User: The target is a cytosolic protein from Staphylococcus, possibly just one domain of it: MYFEQGAVVRHKFKVDGFEFMREIAREDDHISILVSTVNNVYVTKTAVASLSDIETAEEIIKQDIYTFIEEQTDELDKIMAYFSKGWG

The starting binder is a nanobody: QVQLQESGGGLVQPGGSLRLSCAASGFTFSTYTMRWYRQAPGEEREFVAFITPKGRYTNYADSVKGRFTISRDNGKNTLYLQMNSLKPEDTAVYFCVARDSNGEDSWGQGTQVTVSS

Co-folded model of the target and the binder:
Amino acid sequence: MYFEQGAVVRHKFKVDGFEFMREIAREDDHISILVSTVNNVYVTKTAVASLSDIETAEEIIKQDIYTFIEEQTDELDKIMAYFSKGWG
Amino acid sequence: QVQLQESGGGLVQPGGSLRLSCAASGFTFSTYTMRWYRQAPGEEREFVAFITPKGRYTNYADSVKGRFTISRDNGKNTLYLQMNSLKPEDTAVYFCVARDSNGEDSWGQGTQVTVSS
């Protein structure tokens, strides 16, 4: 499988009910991986030397995604507690 | 300024258990994602487990899933790793790792775990 220089692949995915966008871009000497929400809120970005290294970076990306989810869930829980949980 | 000190390592027979601790200071522990890594002689460092700042999420390497449990006590600024059903393959130096909001890692000095009959 060839991933040409300048190519960009975008893929939506879900983790724990949250929707994310993974953008993988082939640059001159590396591949960049950006994860954001579908509303373009930044989550994490990393770079790997080649396609074969994407899987090794996946663990760090997973950690960053779950940290982001916890922050969002914690803020929502605080809001709901303040208003006596009006919406679930 | 981030200071991490692991303890609880030692020599244990296969099938045994150990509990590692990591005492943290010099930063606001409750806001950091915490991780355990390990390194066997002549090998690269290997991810073991992580836990999010409030402890809502954890995850494990496949090789330890079901046997190891990561936890934290934010009131005591301490990270834990409960290791059960230990195997010789678990022999390694275990490192406590703190990840800040910029993605920068700070590493402890490590504690040796040796699983041998």
């Amino acid at each position: 499988m060839y991933f040409e220089q300048g190519a960009v692949v975008r893929h939506k995915f879900k983790v724990d009910g949250f929707e994310f966008m993974r953008e993988i871009a082939r640059e001159d000497d590396h591949i960049s991986i950006l994860v954001s929400t579908v509303n373009n809120v930044y989550v994490t970005k990393t770079a790997v030397a080649s396609l074969s290294d994407i899987e090794t970076a996946e663990e760090i990306i997973k950690q960053d995604i779950y940290t982001f989810i916890e922050e969002q869930t914690d803020e929502l829980d605080k809001i709901m507690a303040y208003f006596s949980k009006g919406w679930g | 300024q981030v200071q991490l000190q692991e303890s609880g390592g030692g020599l244990v027979q296969p099938g045994g258990s150990l509990r590692l601790s990591c005492a943290a200071s010099g930063f606001t522990f409750s806001t950091y994602t915490m991780r355990w890594y390990r390194q066997a002689p002549g090998e690269e460092r290997e991810f073991v487990a992580f836990i999010t700042p409030k402890g809502r999420y954890t995850n494990y390497a496949d090789s330890v899933k079901g046997r190891f449990t990561i936890s934290r006590d934010n009131g005591k600024n301490t990270l834990y790793l409960q290791m059960n059903s230990l195997k010789p393959e678990d022999t390694a130096v275990y490192f406590c790792v703190a990840r800040d909001s910029n993605g920068e890692d700070s590493w402890g000095q490590g504690t040796q775990v040796t699983v041998s009959s």

Where does it sit?

Expert: On a largely helical, acidic surface running from target E59 to D77, plus D16 in a loop. The binder's CDR2 lies along target Y66, I69 and E70, while CDR1 and CDR3 reach the area around Q63, D64 and T67. Numbering is sequential along each chain, with no antibody scheme. Every structure and outcome here is computed by prediction, with nothing measured in a lab.

User: Does T33K give this binder better affinity for the target than it has at the start?

Expert: Yes, better predicted affinity. In CDR1, T33 hydrogen bonds to target T67. The lysine rests against T67 and forms a salt bridge with D64, which binder R99 gives up. Binder N59 also gains hydrogen bonds to target E59 and Q63, while F47 leaves E59. A long, positive side chain plausibly suits this acidic spot. This variant becomes the running best.

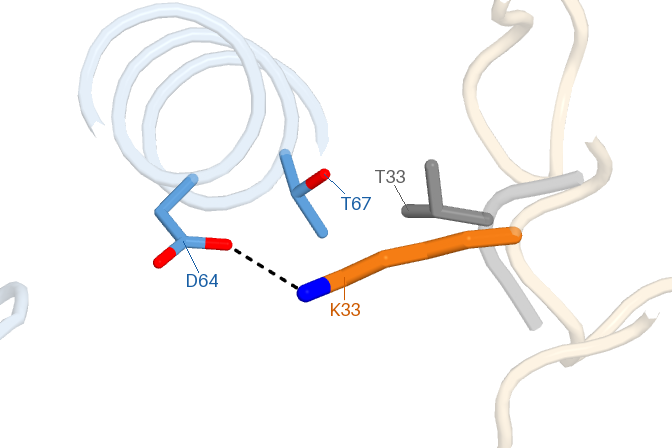
T33K beside target D64 and T67, with the old side chain gray, the new one orange and target residues blue. Only one of the repeated predictions is pictured each time, with dashes for its possible hydrogen bonds; a bond that most other predictions lack is treated as absent in the text.

User: Any binding benefit from G55S?

Expert: No predicted benefit, no harm. The backbone of G55, in CDR2, hydrogen bonds to target E70, whereas serine only grazes it. Neighbouring binder residues still hold E70, which may cover the loss. Glycine stays.

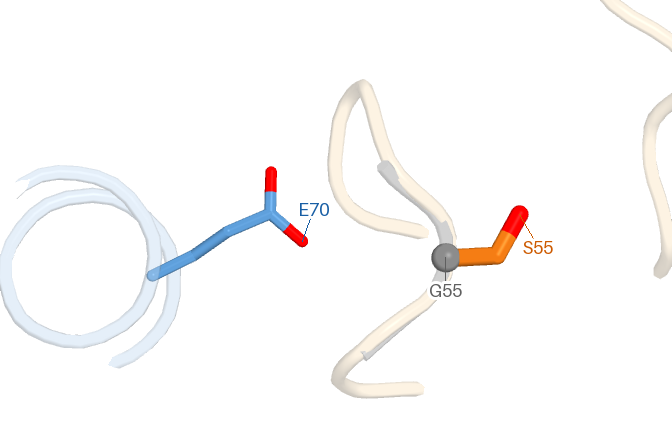
G55S with target E70.

User: What happens to binding when the binder carries F50D?

Expert: It probably stays level. Aspartate lies against target Q63, as the CDR2 phenylalanine does. Binder K33, M34 and R35 gain contacts with Q63, while T52, Y57 and N59 lose some of theirs elsewhere. The changes may cancel out, and F50 is retained.

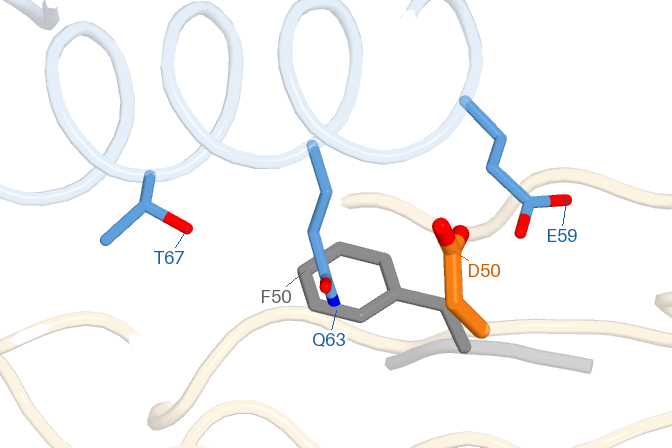
F50D with target E59, Q63 and T67.

User: Does D105R give better affinity than the running best has?

Expert: No, about equal predicted affinity. Neither residue at this CDR3 position keeps a steady contact with the target, though framework F47 returns to target E59. Positive charge alone seems to do little without a partner, and the edit is dropped.

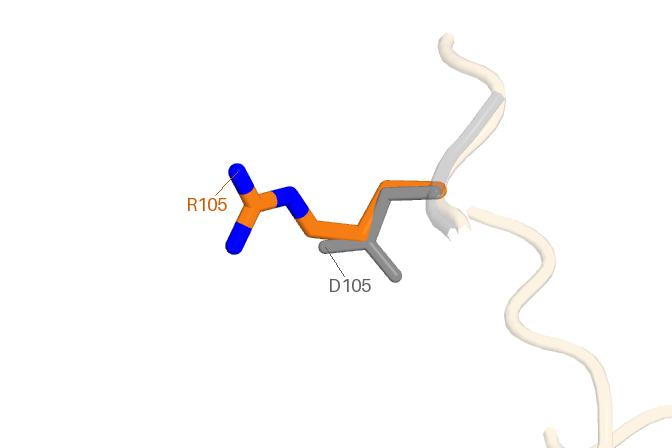
D105R, with no target residue close enough to draw.

User: Is there any benefit from R56N?

Expert: Neither benefit nor harm is predicted. R56, in CDR2, lies against target E70 and T73 and hydrogen bonds to E70 through its backbone. Asparagine keeps that bond and trades the T73 contact for another hydrogen bond to E70, apparently an even exchange. R56 remains.

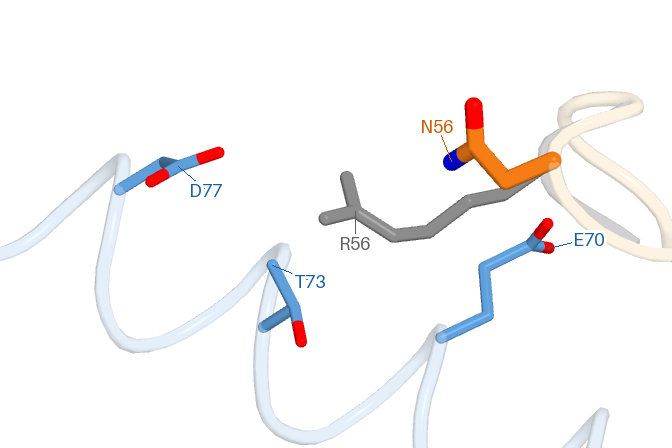
R56N with target E70, T73 and D77.

User: What happens to binding with K54R and G55S together?

Expert: It is expected to stay level. Both CDR2 positions keep their backbone hydrogen bonds to target E70. The new R54 adds a salt bridge to target D74, as does binder R56. Extra charge pairs there bring no evident gain, perhaps because water competes for them. Neither edit is kept.

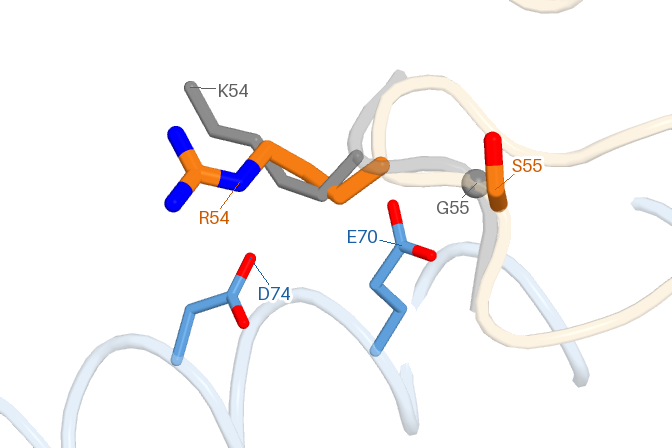
K54R and G55S with target E70 and D74.

User: Does Y57L improve affinity over the running best?

Expert: No, predicted affinity is poorer. Y57, in CDR2, hydrogen bonds to target D16 and nestles against D16, Y66, I69 and E70. Leucine keeps only Y66 and I69, and binder R35 and N59 lose their hydrogen bonds to the target. A greasy side chain without tyrosine's reach or hydroxyl seems insufficient, so Y57 stays.

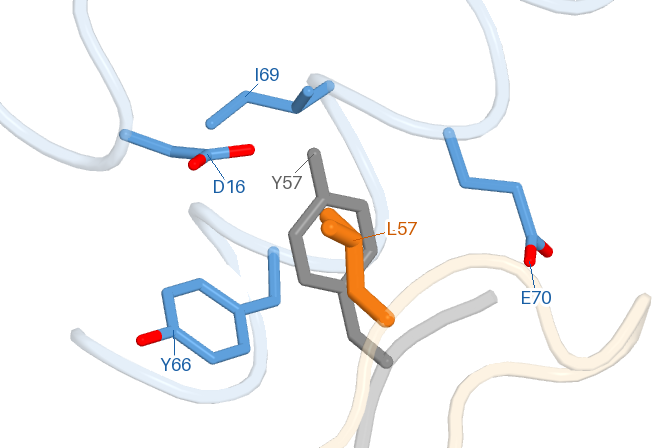
Y57L with target D16, Y66, I69 and E70.

User: Any binding benefit from T58D?

Expert: No benefit and no harm, by the prediction. Threonine and aspartate both only brush target Y66, so this CDR2 position appears marginal to the interface. The running best is unchanged.

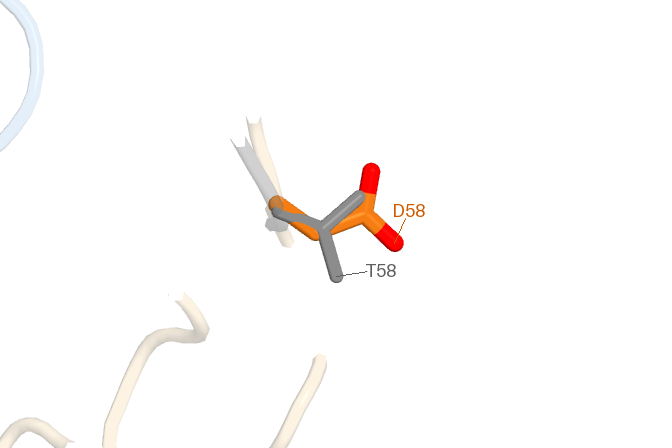
T58D, with no target residue near enough to show.

User: What happens when the binder carries G55A and Y57N?

Expert: Binding probably deteriorates sharply. No reliable pose emerges, so there are no new contacts to describe. At stake are G55's backbone bond to target E70 and Y57's hold on D16, Y66, I69 and E70. Given the leucine result, losing tyrosine is a likely cause, but the edits aren't separated. Both are discarded.

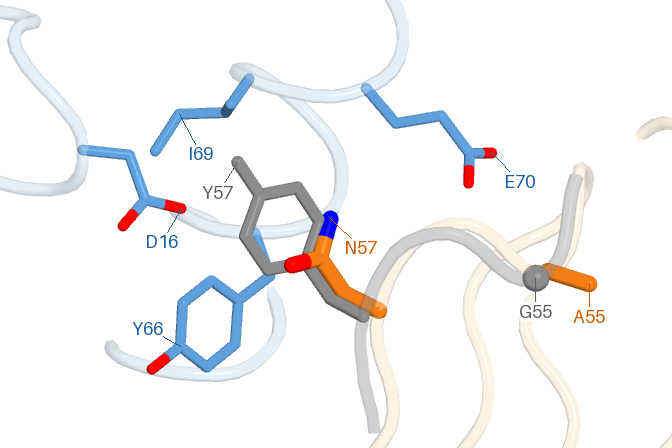
G55A and Y57N with target D16, Y66, I69 and E70.

User: Does F50I give better affinity than the running best?

Expert: No, poorer predicted affinity. The binder adopts a different pose, and position 50 goes from lying against target Q63 to skimming T73. Since aspartate is tolerated here, losing the ring can't be the whole reason. Isoleucine's branching near the backbone may fit badly. F50 stays.

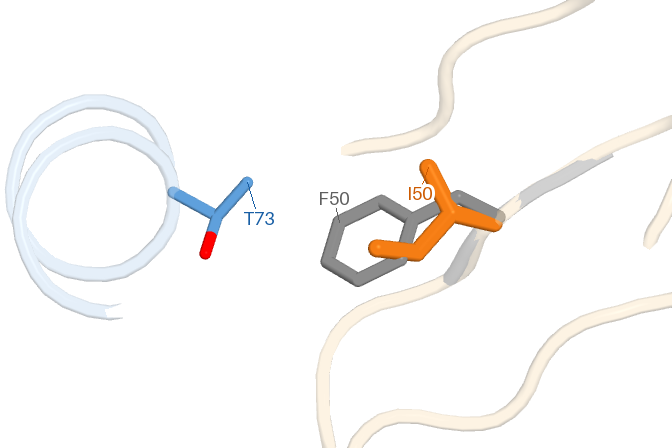
F50I with target T73, the old binder laid onto the new pose.

User: Any benefit from P53N?

Expert: None. It's a predicted liability. P53, in CDR2, lightly touches target T67 and E70. Asparagine adds a backbone hydrogen bond to E70, and binder N59 meets target Y66, so the contacts don't explain the decline. Proline's rigidity may help shape the loop, and it is retained.

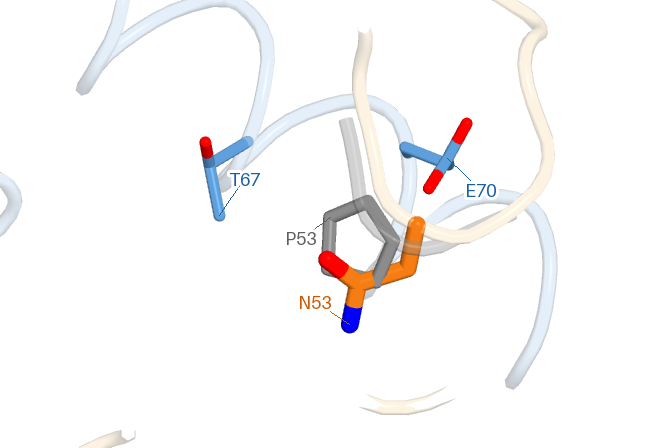
P53N with target T67 and E70.

User: What does Y57H do to binding?

Expert: It probably weakens it. Histidine keeps the contact with target Y66 but loses D16, I69 and E70, while binder R56 gains a salt bridge to D74. The smaller ring apparently can't span the site as tyrosine does. The edit is dropped.

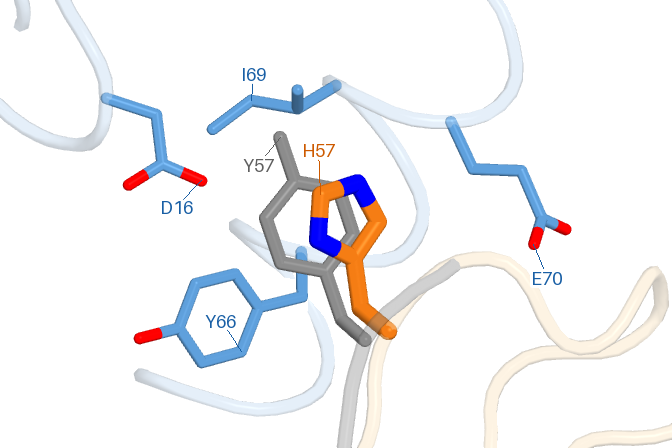
Y57H with target D16, Y66, I69 and E70.

User: Does Y57T give better affinity than the running best?

Expert: No, far poorer predicted affinity. Of tyrosine's partners, threonine reaches only target Y66, and new contacts from binder R56 to D74 and N59 to Y66 don't compensate. Its hydroxyl presumably sits too near the backbone to reach D16, though the contacts don't show why it fares worse than histidine. Y57 stays.

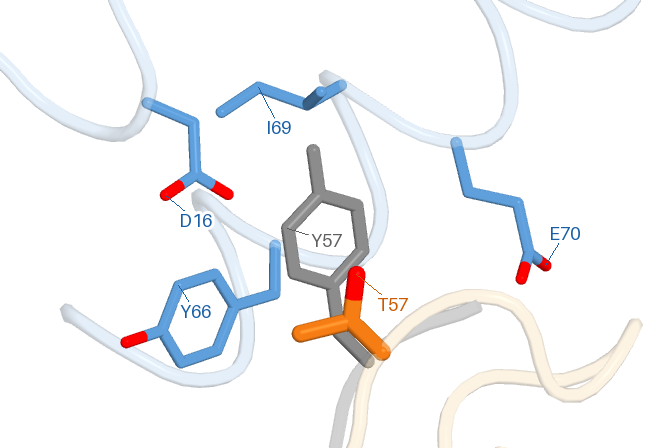
Y57T with target D16, Y66, I69 and E70.

User: Any binding benefit from R35N?

Expert: Yes, a predicted benefit. Arginine and asparagine both hydrogen bond to target Q63 from this CDR1 position, so the difference lies nearby. Binder K33 and R99 gain contacts with Q63 as N59 lets go of it, and F47 settles against target E59. The compact amide may leave its neighbours more room. This is the new running best, carrying T33K and R35N.

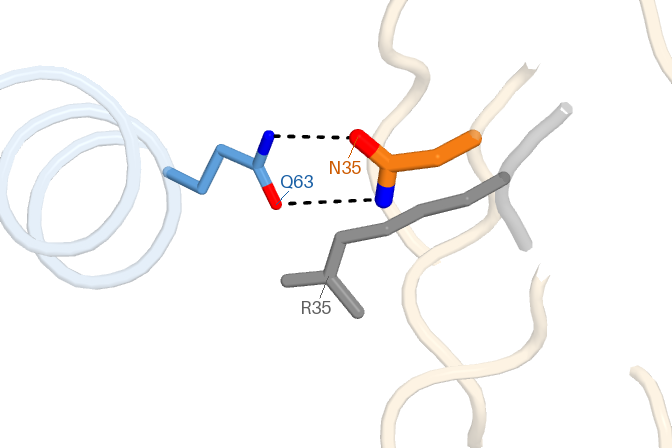
R35N with target Q63.

User: What happens to binding with P53K and G55N?

Expert: It probably deteriorates. Lysine replaces proline's contact with target T67 with a backbone hydrogen bond to E70 and a salt bridge to E71. Asparagine loses glycine's bond to E70, and binder K33 slips off Q63. The decline echoes P53N, but either edit could be responsible. Neither is kept.

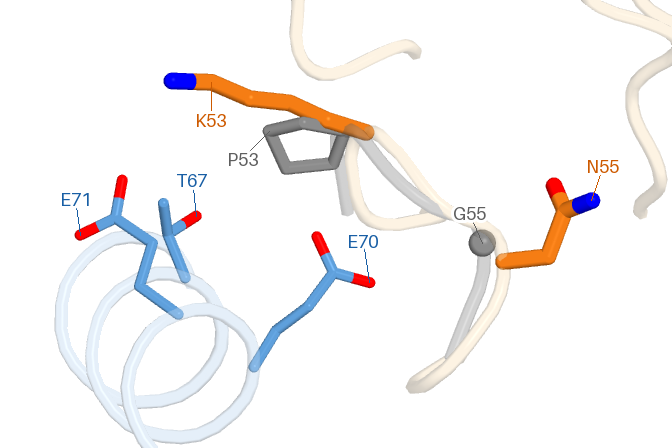
P53K and G55N with target T67, E70 and E71.

User: Do N35S and Y57F together give better affinity than the running best?

Expert: No, poorer predicted affinity. Serine loses asparagine's hydrogen bond to target Q63 and hardly reaches it. Phenylalanine keeps tyrosine's packing against D16, Y66, I69 and E70, but has no hydroxyl to bond with D16. Either loss, or both, could explain the result. N35 and Y57 remain.

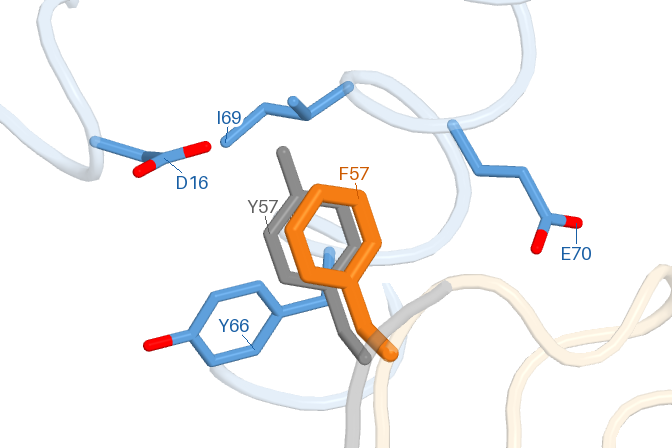
Y57F with target D16, Y66, I69 and E70.

User: Any benefit from R99K?

Expert: No predicted benefit, and no harm. R99, in CDR3, rests against target I60 and hydrogen bonds to Q63, whereas lysine just grazes Q63. Those contacts seem dispensable, at least when the side chain stays flexible and positive. R99 is retained.

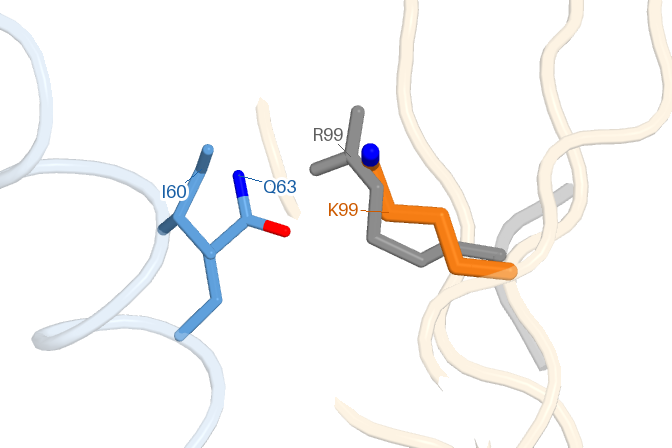
R99K with target I60 and Q63.

User: What happens when the binder carries K54H and D105M?

Expert: Binding probably improves. Histidine keeps lysine's backbone bond and packing with target E70 and adds a hydrogen bond to D74. Methionine brushes target I60, where aspartate has no steady contact. Binder K33 also presses against D64, and salt bridges form from R56 to D74 and R99 to D64. The new hydrogen bond may help, as may removing an acid near an acidic target, but neither edit is tested alone. Both join the running best.

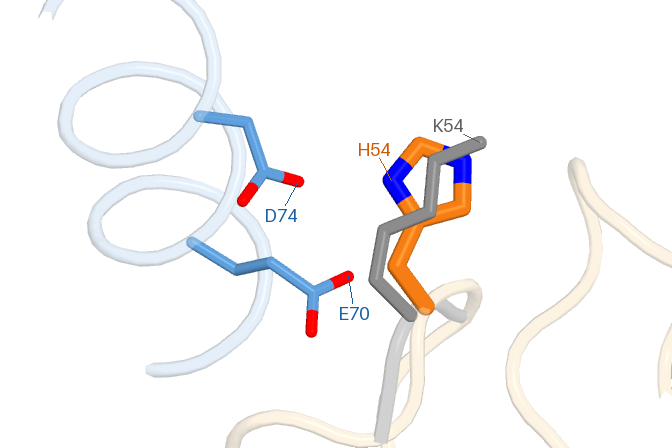
K54H with target E70 and D74.

User: Does R99W give better affinity than the running best?

Expert: No, far poorer predicted affinity. Tryptophan lies against target I60 and Q63 but loses arginine's salt bridge to D64. Binder K33 also loses its packing against D64, and N59 its hydrogen bond to target E59. Since lysine is tolerated in an earlier variant, the likely trouble is ring bulk, lost charge or both. R99 stays.

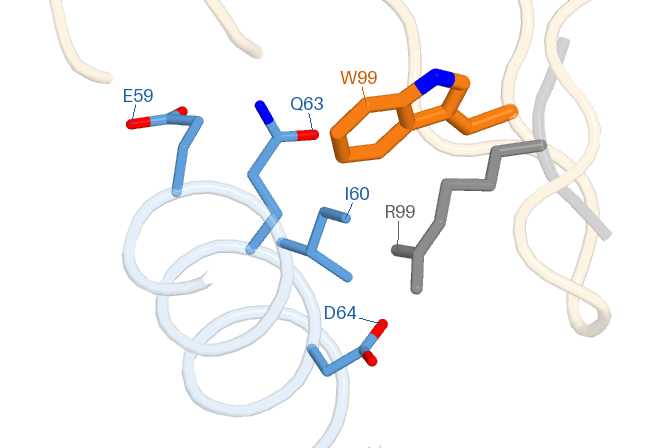
R99W with target E59, I60, Q63 and D64.

User: Which design is best overall?

Expert: The one carrying T33K, R35N, K54H and D105M. It is predicted to bind far better than the start, with moderate confidence in the modelled interface: QVQLQESGGGLVQPGGSLRLSCAASGFTFSTYKMNWYRQAPGEEREFVAFITPHGRYTNYADSVKGRFTISRDNGKNTLYLQMNSLKPEDTAVYFCVARDSNGEMSWGQGTQVTVSS

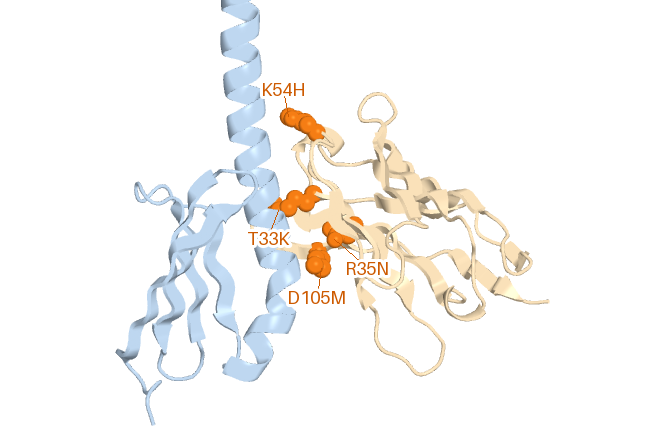
The final complex, target pale blue and binder pale orange, with side chains that differ from the start as orange spheres.

User: What does this target want from a binder?

Expert: The predictions favor a CDR2 that grips target E70 through T52's side chain and the backbone of positions 54 to 56. Next to it they favor tyrosine at 57, its ring against target Y66 and I69 and its hydroxyl reaching D16. Every variant replacing that tyrosine fares worse, as does each one replacing P53.

Around target Q63 and D64, they favor lysine at binder 33 for a salt bridge, asparagine at 35 for a compact hydrogen bond, and a flexible positive residue at 99. H54 and M105 are favored as a pair, while positions 56 and 58 tolerate the swaps tried.

They argue against smaller side chains at 57, isoleucine at 50 and tryptophan at 99. Although the surface is acidic, added positive charge isn't reliably rewarded: it appears to help where it is well placed, as K33 is beside target D64.